How can a small protein cover a surface where greasy and aromatic side chains lie among charged ones, without paying too much for the water it displaces? That is the problem posed by this largely helical site on a YhcG N-terminal domain-containing protein from Pseudomonadota, approached here with a 63-residue minibinder. Every structure and binding outcome below is a prediction, with no experimental measurement behind it.

Target sequence: MTTPLIPQSDFNEITQLIHAARQRAVQAVNTGLIELYWQVGQFISRKIEQAEWGNGVVAQLAEHLARTQPGLRGFTRPNLFRMRQFYEGRIQL

Starting binder: PPTLEEVKRLVEEYAREKAVEYEGDPGKARAVYQLQPLPGQDPDKVVEAYLDFAIEAVRRAQQ

Predicted starting complex, target first:
């Protein structure tokens, strides 16, 4: 006994659903973290440009966050400078 | 500098363009777009890759 269906169109339909779900998952961006990183970068940029923070303050911030915010990752000294660069929106070269 | 809303739009547009390119490396795509490290990935490196991606999204829009 056989099923007289056209499984190719059904398979294509399922395949399309899978592709769309994969595209949505890959295209998803965490907009809350975009805002956080931009705002942290803005703060750092302003403090440095206004000469309120000298050398080593960003490293001290990274150390402070690592100690006081358990489980927080990504706020290393290099990444804090990347957040500044992200806010400033410009690569001079 | 671009406004926050412009930056969000630019990062989202760039992520759409890169979705096909990253499809062969799901760990990289998840690390960059969703900030979710796969087993064995260093979370600090995931944030680094995301920030490099976000910086590039803004930089290319200014050219």
């Amino acid at each position: 006994m056989t099923t007289p269906l056209i499984p190719q169109s059904d398979f294509n339909e399922i395949t399309q659903l899978i592709h769309a779900a994969r595209q949505r998952a890959v295209q998803a961006v965490n907009t809350g973290l975009i805002e956080l990183y931009w705002q942290v970068g803005q703060f750092i940029s302003r403090k440095i440009e206004q000469a309120e923070w000298g050398n080593g303050v960003v490293a001290q911030l990274a150390e402070h966050l690592a100690r006081t915010q358990p489980g927080l990752r990504g706020f290393t000294r290099p990444n804090l400078f990347r957040m500044r660069q992200f806010y400033e929106g410009r690569i001079q070269l | 500098p671009p406004t926050l809303e412009e930056v969000k739009r630019l990062v989202e547009e760039y992520a759409r363009e890169k979705a096909v390119e990253y499809e062969g490396d799901p760990g990289k795509a998840r690390a960059v777009y969703q900030l979710q490290p796969l087993p064995g990935q260093d979370p600090d490196k995931v944030v680094e890759a995301y920030l490099d991606f976000a910086i590039e999204a803004v930089r290319r829009a200014q050219q």

Each trial makes substitutions in the parent sequence, the best binder so far, and is compared with it.

## Trial 1: positions 7 and 33

Binder V7 rests on target W38 and F86, and binder Y33 on target V26. Is it true that V to M at position 7 and Y to L at position 33 would leave binding unaffected?

Result: No, predicted binding rises, and both carry forward. M7 additionally reaches target Y87, while binder L33 keeps the V26 contact. Fuller aromatic coverage may help, though neither substitution is tested alone.

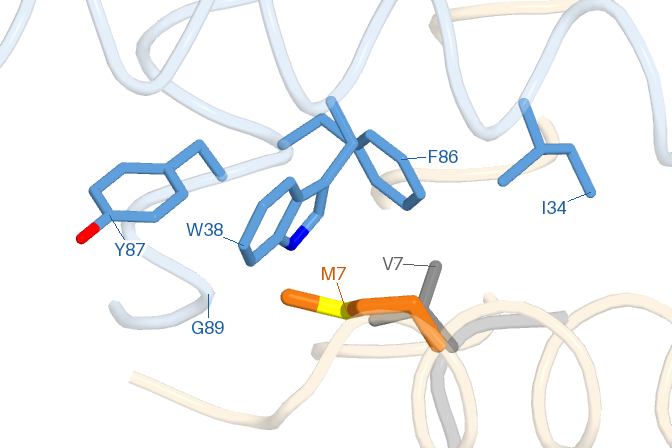
V to M at position 7 (old side chain gray, new orange), with target I34, W38, F86 and Y87 in blue. Only one of the repeated predictions is pictured each time, with dashes for its possible hydrogen bonds; only those that persist from model to model count as bonds in the text.

## Trial 2: positions 35, 44 and 48

Binder L35 touches target L33 and Y37; binder D44 and E48 form salt bridges with target R73 and R82, respectively. How would you characterise L to F at position 35, D to N at 44 and E to D at 48?

Result: Very unfavourable: predicted binding suffers greatly. D48 keeps its bridge, but F35 loses target Y37, and neither N44 nor binder D42 pairs with R73. These losses may add up.

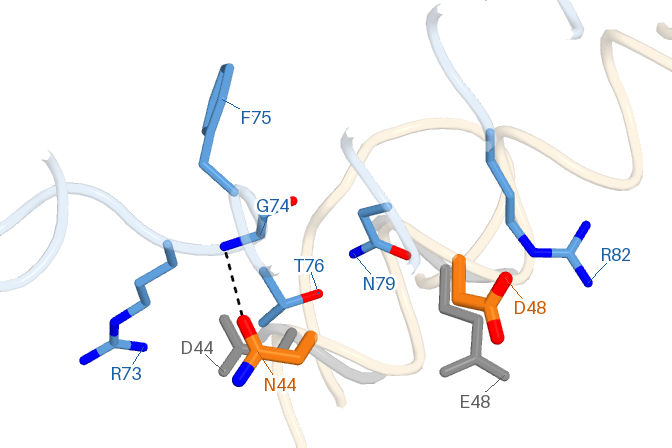
D to N at position 44 and E to D at 48, with target R73, N79 and R82.

## Trial 3: position 35

Binder L35 sits in a loop against target L33 and Y37. By your best estimate, does L to G at position 35 strengthen, weaken or preserve binding?

Result: It strengthens predicted binding and is kept. G35 only grazes target L33, but the binder's first helix gains contacts: E12 with target V26, and R16 with target R22 and V26. A small, flexible loop residue plausibly lets the binder settle better.

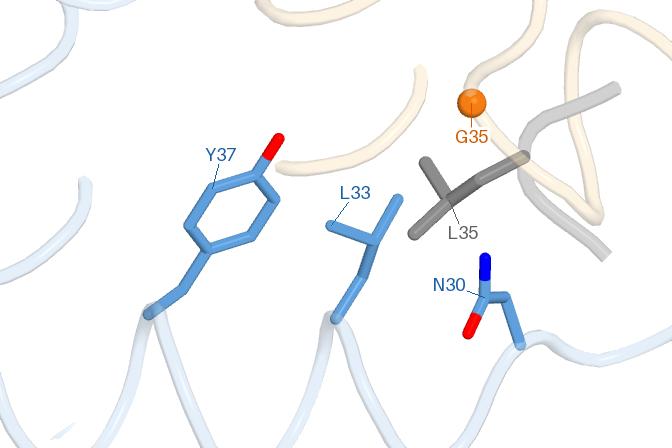
L to G at position 35, with target N30, L33 and Y37.

## Trial 4: positions 11, 47 and 48

Binder V11 touches target I34 and F86, V47 meets target Y37 and G74, and E48 pairs with target R82. Which way does binding move with V to Y at positions 11 and 47 and E to D at 48?

Result: Steeply downward, in the prediction. Y11 loses F86, Y47 loses Y37, and D48 trades its salt bridge for a hydrogen bond to target N79. The tyrosines may be too bulky.

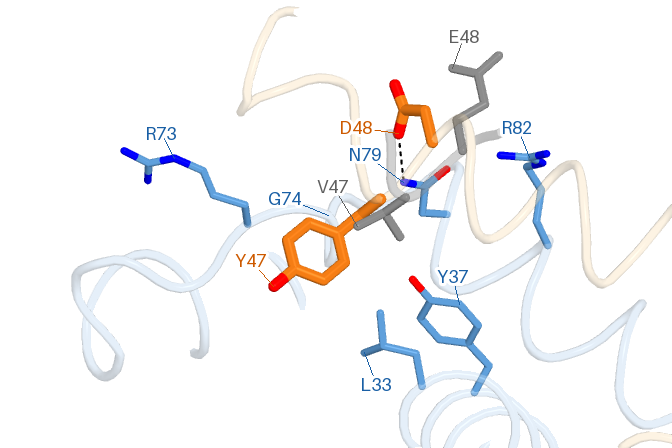
V to Y at position 47 and E to D at 48, with target Y37, R73, N79 and R82.

## Trial 5: positions 26, 30, 33 and 50

Binder P26 and R30 lack lasting contacts. Binder L33 touches target A25, A28 and V29; binder Y50 lies on target L33, I34 and Y37 and hydrogen-bonds to the target N30 backbone. Do P to S at position 26, R to I at 30, L to M at 33 and Y to F at 50 favour or disfavour binding?

Result: They favour predicted binding, and all are kept. S26 makes no steady contact, I30 brushes A25, and M33 retains V29. F50 keeps its packing without the hydrogen bond, suggesting a dispensable hydroxyl. The contacts do not single out a cause.

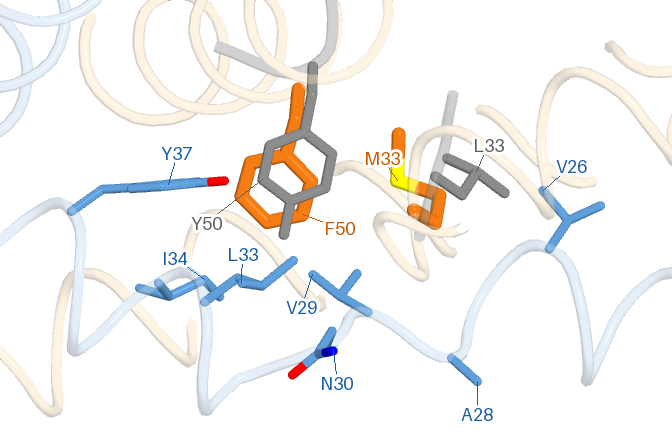
Y to F at position 50 and L to M at 33, with target V29, N30, I34 and Y37.

## Trial 6: positions 2, 7 and 29

Binder P2 grazes target W38, M7 touches target W38, F86 and Y87, and A29 has no steady partner. Is it true that P to Y at position 2, M to V at 7 and A to G at 29 would leave binding unaffected?

Result: No, modelled binding rises, and all carry forward. Y2 and G29 add no contacts and V7 gives up Y87, leaving the gain unexplained.

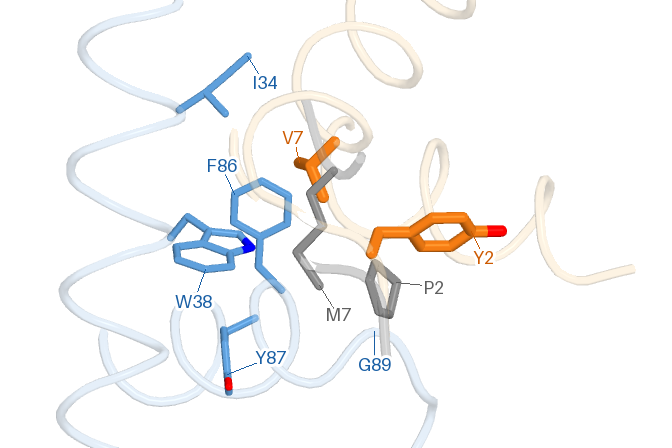
M to V at position 7 and P to Y at 2, with target W38, F86 and Y87.

## Trial 7: positions 30 and 33

Binder I30 now rests on target A25 and A28, and M33 on target A28 and V29. How would you characterise I to R at position 30 with M to Y at 33?

Result: Unfavourable: computed binding suffers. Y33 adds target A25, but R30 finds no stable partner. Losing isoleucine's nonpolar cover over the alanines is a plausible cost.

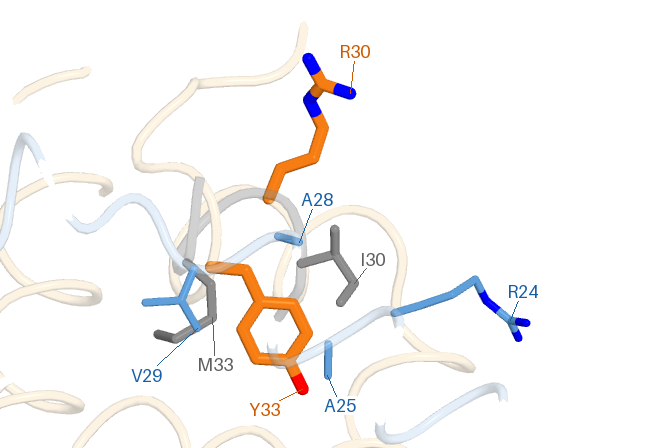
M to Y at position 33 and I to R at 30, with target A25, A28 and V29.

## Trial 8: positions 8 and 51

Binder K8 touches target T31, while L51 nestles among target Y37, N79, R82 and M83. Would you estimate that K to I at position 8 and L to N at 51 strengthen, weaken or preserve binding?

Result: They weaken it, by this prediction. I8 adds target I34, but N51 loses N79 and M83. A short polar amide probably fills leucine's place poorly.

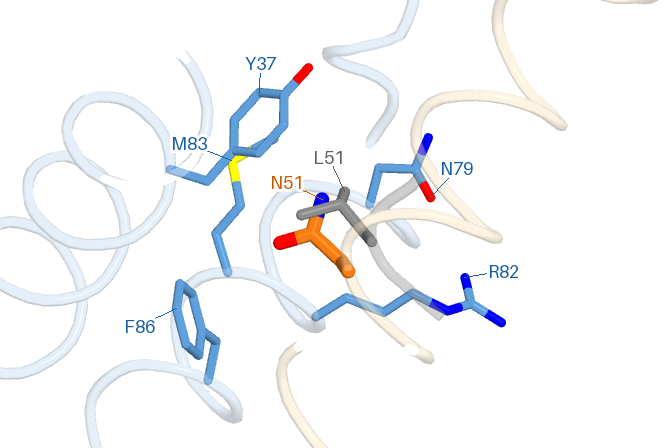
L to N at position 51, with target Y37, N79, R82 and M83.

## Trial 9: positions 12, 34 and 58

Binder E12 touches target V26 and V29, Q34 makes backbone hydrogen bonds to target A28 and N30, and V58 meets target F86 and G89. Which way does binding move with E to F at position 12, Q to E at 34 and V to I at 58?

Result: Downward: predicted binding deteriorates sharply. F12 moves to target Q27, N30, T31 and I34, E34 loses those hydrogen bonds, and I58 loses G89. Binder R16 and A19 leave target R22, suggesting a displaced first helix.

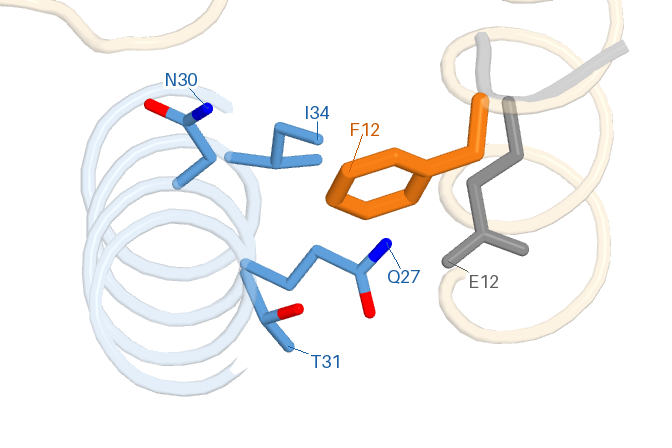
E to F at position 12, the old binder laid onto the new pose, with target Q27, N30, T31 and I34.

## Trial 10: positions 2, 4 and 8

Binder Y2 skims target W38, L4 lies on target E35 and W38, and K8 on target T31. Do Y to F at position 2, L to M at 4 and K to E at 8 favour or disfavour binding?

Result: They disfavour predicted binding. F2 stays peripheral and M4 adds target Q39, but E8 lands beside target E35, where like charges probably repel.

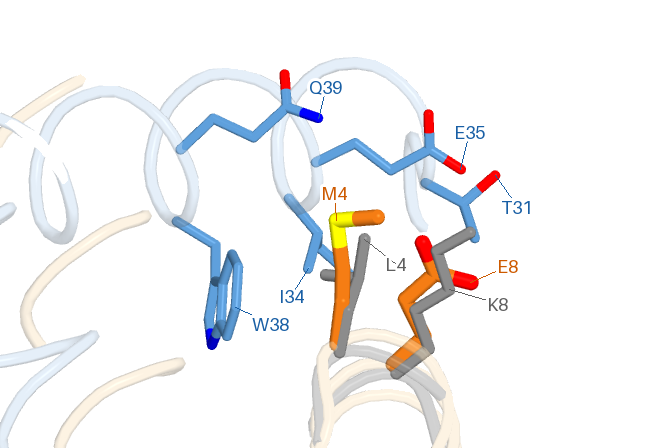
L to M at position 4 and K to E at 8, with target E35, W38 and Q39.

## Trial 11: positions 30 and 34

Binder I30 covers target A25 and A28, and Q34 bonds through its backbone to target A28 and N30. Is it true that I to S at position 30 and Q to M at 34 would leave binding unaffected?

Result: No, computed binding drops. S30 hydrogen-bonds to the A25 backbone, while M34 packs more widely but loses the A28 bond. The new contacts apparently fail to repay those lost.

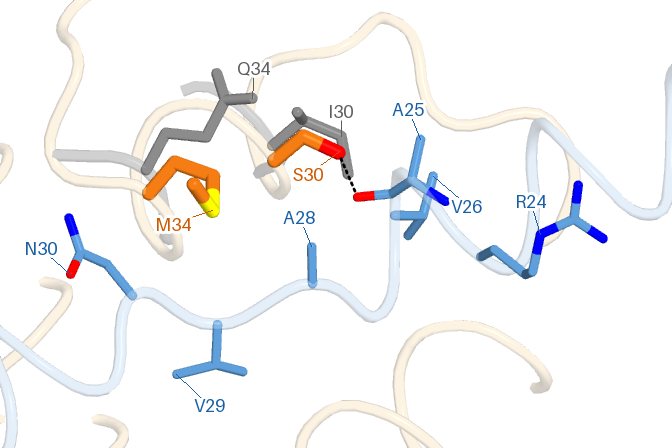
Q to M at position 34 and I to S at 30, with target A25, A28, V29 and N30.

## Trial 12: positions 20, 33, 52 and 58

Binder V20 lacks a steady partner, M33 touches target A28 and V29, D52 pairs with target R82, and V58 meets target F86 and G89. How would you characterise V to I at position 20, M to Q at 33, D to Q at 52 and V to A at 58?

Result: Very unfavourable: modelled binding suffers heavily. I20 grazes target Q23, Q33 shifts to target V26, Q52 loses the salt bridge, and A58 falls out of contact. Lost charge pairing and packing probably both contribute.

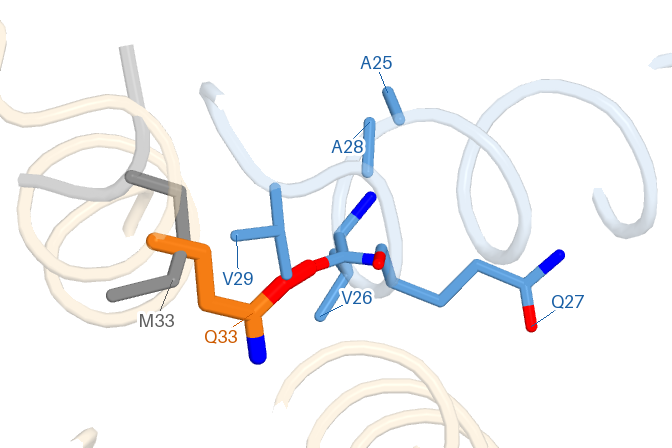
M to Q at position 33, with target V26, A28 and V29.

## Trial 13: positions 23, 34, 44 and 51

Binder E23 and D44 pair with target R24 and R73, Q34 holds target A28 and N30, and L51 meets target Y37, N79, R82 and M83. Would you estimate that E to K at position 23, Q to G at 34, D to S at 44 and L to V at 51 strengthen, weaken or preserve binding?

Result: They greatly weaken it, by this prediction. K23 and S44 lose the salt bridges, G34 releases A28, and V51 no longer reaches N79. The damage may be cumulative.

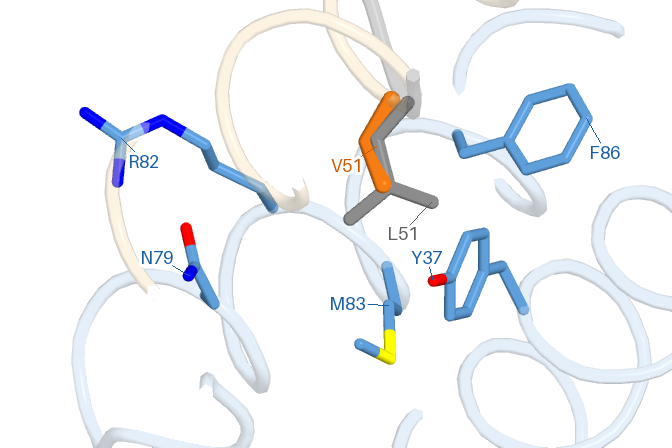
L to V at position 51, with target Y37, N79, R82 and M83.

## Trial 14: positions 11, 23, 43 and 47

Binder V11 touches target I34, E23 pairs with target R24, P43 meets target R73, and V47 lies on target Y37 and G74. Which way does binding move with V to D at position 11, E to K at 23, P to R at 43 and V to F at 47?

Result: Far downward, in the prediction. The binder cannot be placed reliably, so its new contacts are unknown. An acid facing I34 and positive charges near target arginines are possible causes.

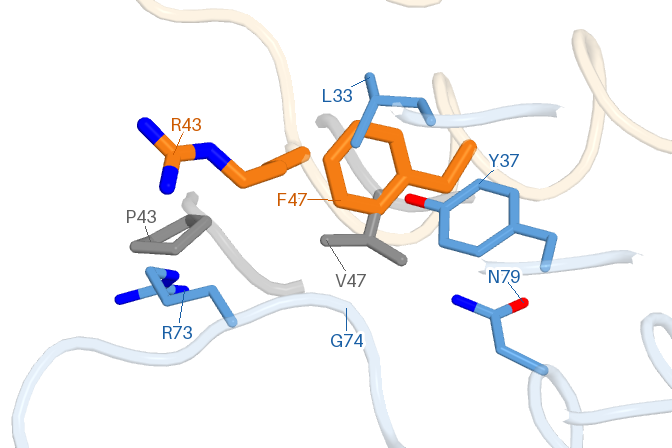
V to F at position 47 and P to R at 43, with target Y37, R73 and G74.

## Trial 15: position 44

Binder D44 forms a salt bridge with target R73, hydrogen-bonds to target G74 and N79, and touches target T76. Does D to K at position 44 favour or disfavour binding?

Result: Neither: predicted binding is about the same, and the parent sequence stays. K44 lies against G74 and T76 and keeps its backbone bond to N79, although both it and binder D42 lack the R73 bridge. That pairing appears dispensable, perhaps because water competes for it.

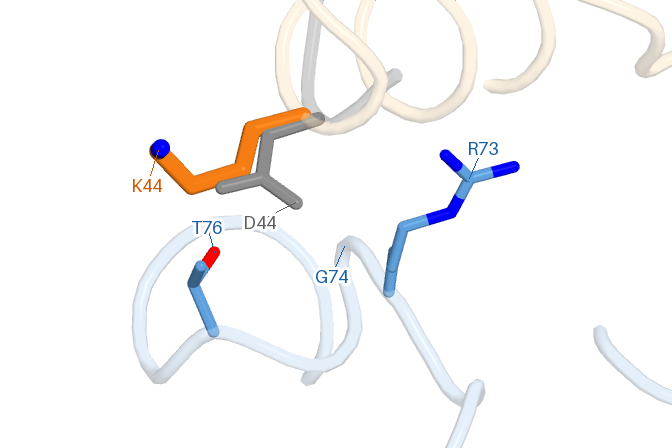
D to K at position 44, with target R73, G74 and T76.

## Trial 16: positions 2, 8, 10 and 33

Binder Y2 brushes target W38, K8 meets target T31, L10 has no lasting contact, and M33 touches target A28 and V29 while bonding to the N30 backbone. Is it true that Y to P at position 2, K to L at 8, L to W at 10 and M to Y at 33 would leave binding unaffected?

Result: No, predicted binding drops sharply. P2 touches only lightly, L8 adds target I34, and W10 finds no target partner. Y33 moves to target V26 and loses the backbone bond. Tyrosine keeps that bond in trial 7, so the combination is probably responsible.

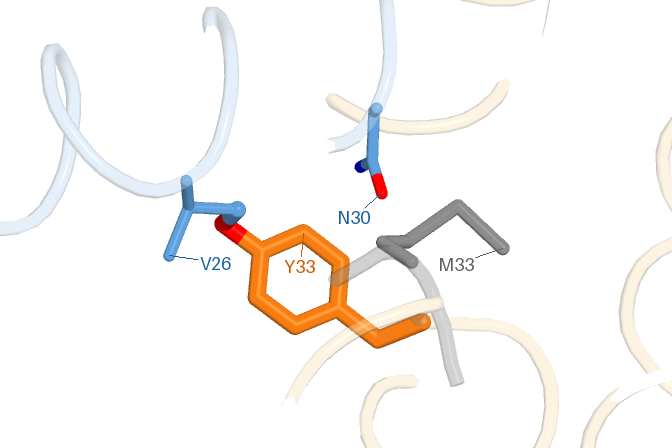
M to Y at position 33, the old binder laid onto the new pose, with target V26 and N30.

## Trial 17: position 4

Binder L4 rests on target E35 and W38. How would you characterise L to Q at position 4?

Result: Neutral: computed binding is essentially unaltered, and L4 stays. Q4 keeps those contacts and hydrogen-bonds to target Q39, perhaps just repaying the cost of shedding water.

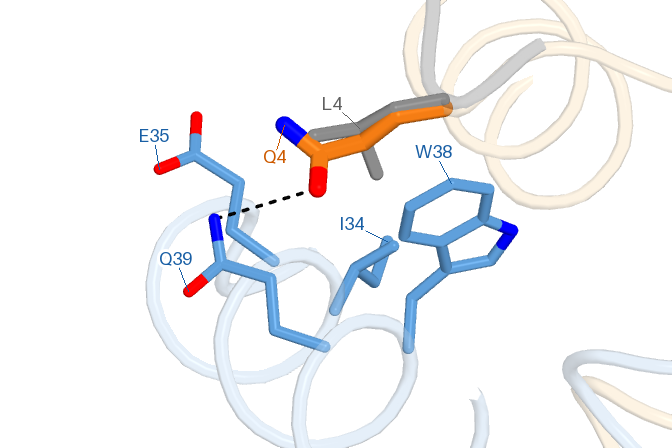
L to Q at position 4, with target E35, W38 and Q39.

## What this target wants

The best design comes from trial 6 and is predicted to bind far better than the start. It carries Y2, S26, G29, I30, M33, G35 and F50, with position 7 back to valine.

Final binder: PYTLEEVKRLVEEYAREKAVEYEGDSGKGIAVMQGQPLPGQDPDKVVEAFLDFAIEAVRRAQQ

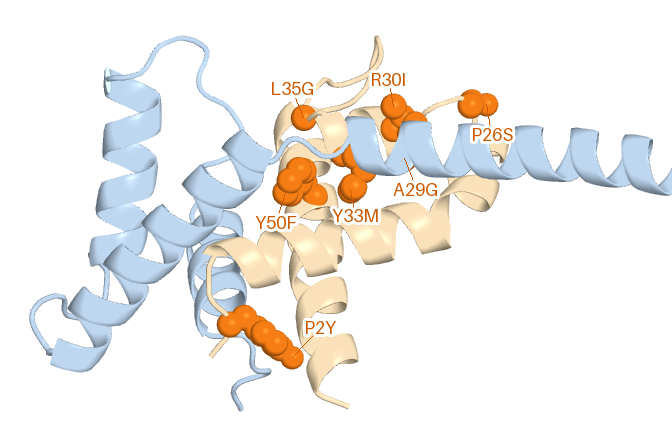
The final complex, target pale blue and binder pale orange, with side chains that differ from the start as orange spheres.

The predictions favour a nonpolar centre: binder V7, V11, V47, F50, L51, I55 and V58 over target I34, Y37, W38, M83 and F86. Beside it, they favour hydrophobic binder I30 and M33 over target A25, A28 and V29, backbone hydrogen bonds from positions 33 and 34, and glycine at 35, with binder E12 and R16 seated on target V26. Acids at binder 23, facing target R24, and at 48 and 52, facing target R82, look worth keeping, whereas position 44 tolerates lysine and position 4 glutamine.

The predictions argue against aromatic bulk at binder 11 and 47, acids at 8 and 11, polar residues at 30, and smaller or polar ones at 51 and 58. These cautions are inferences, since each comes from substitutions made in combination.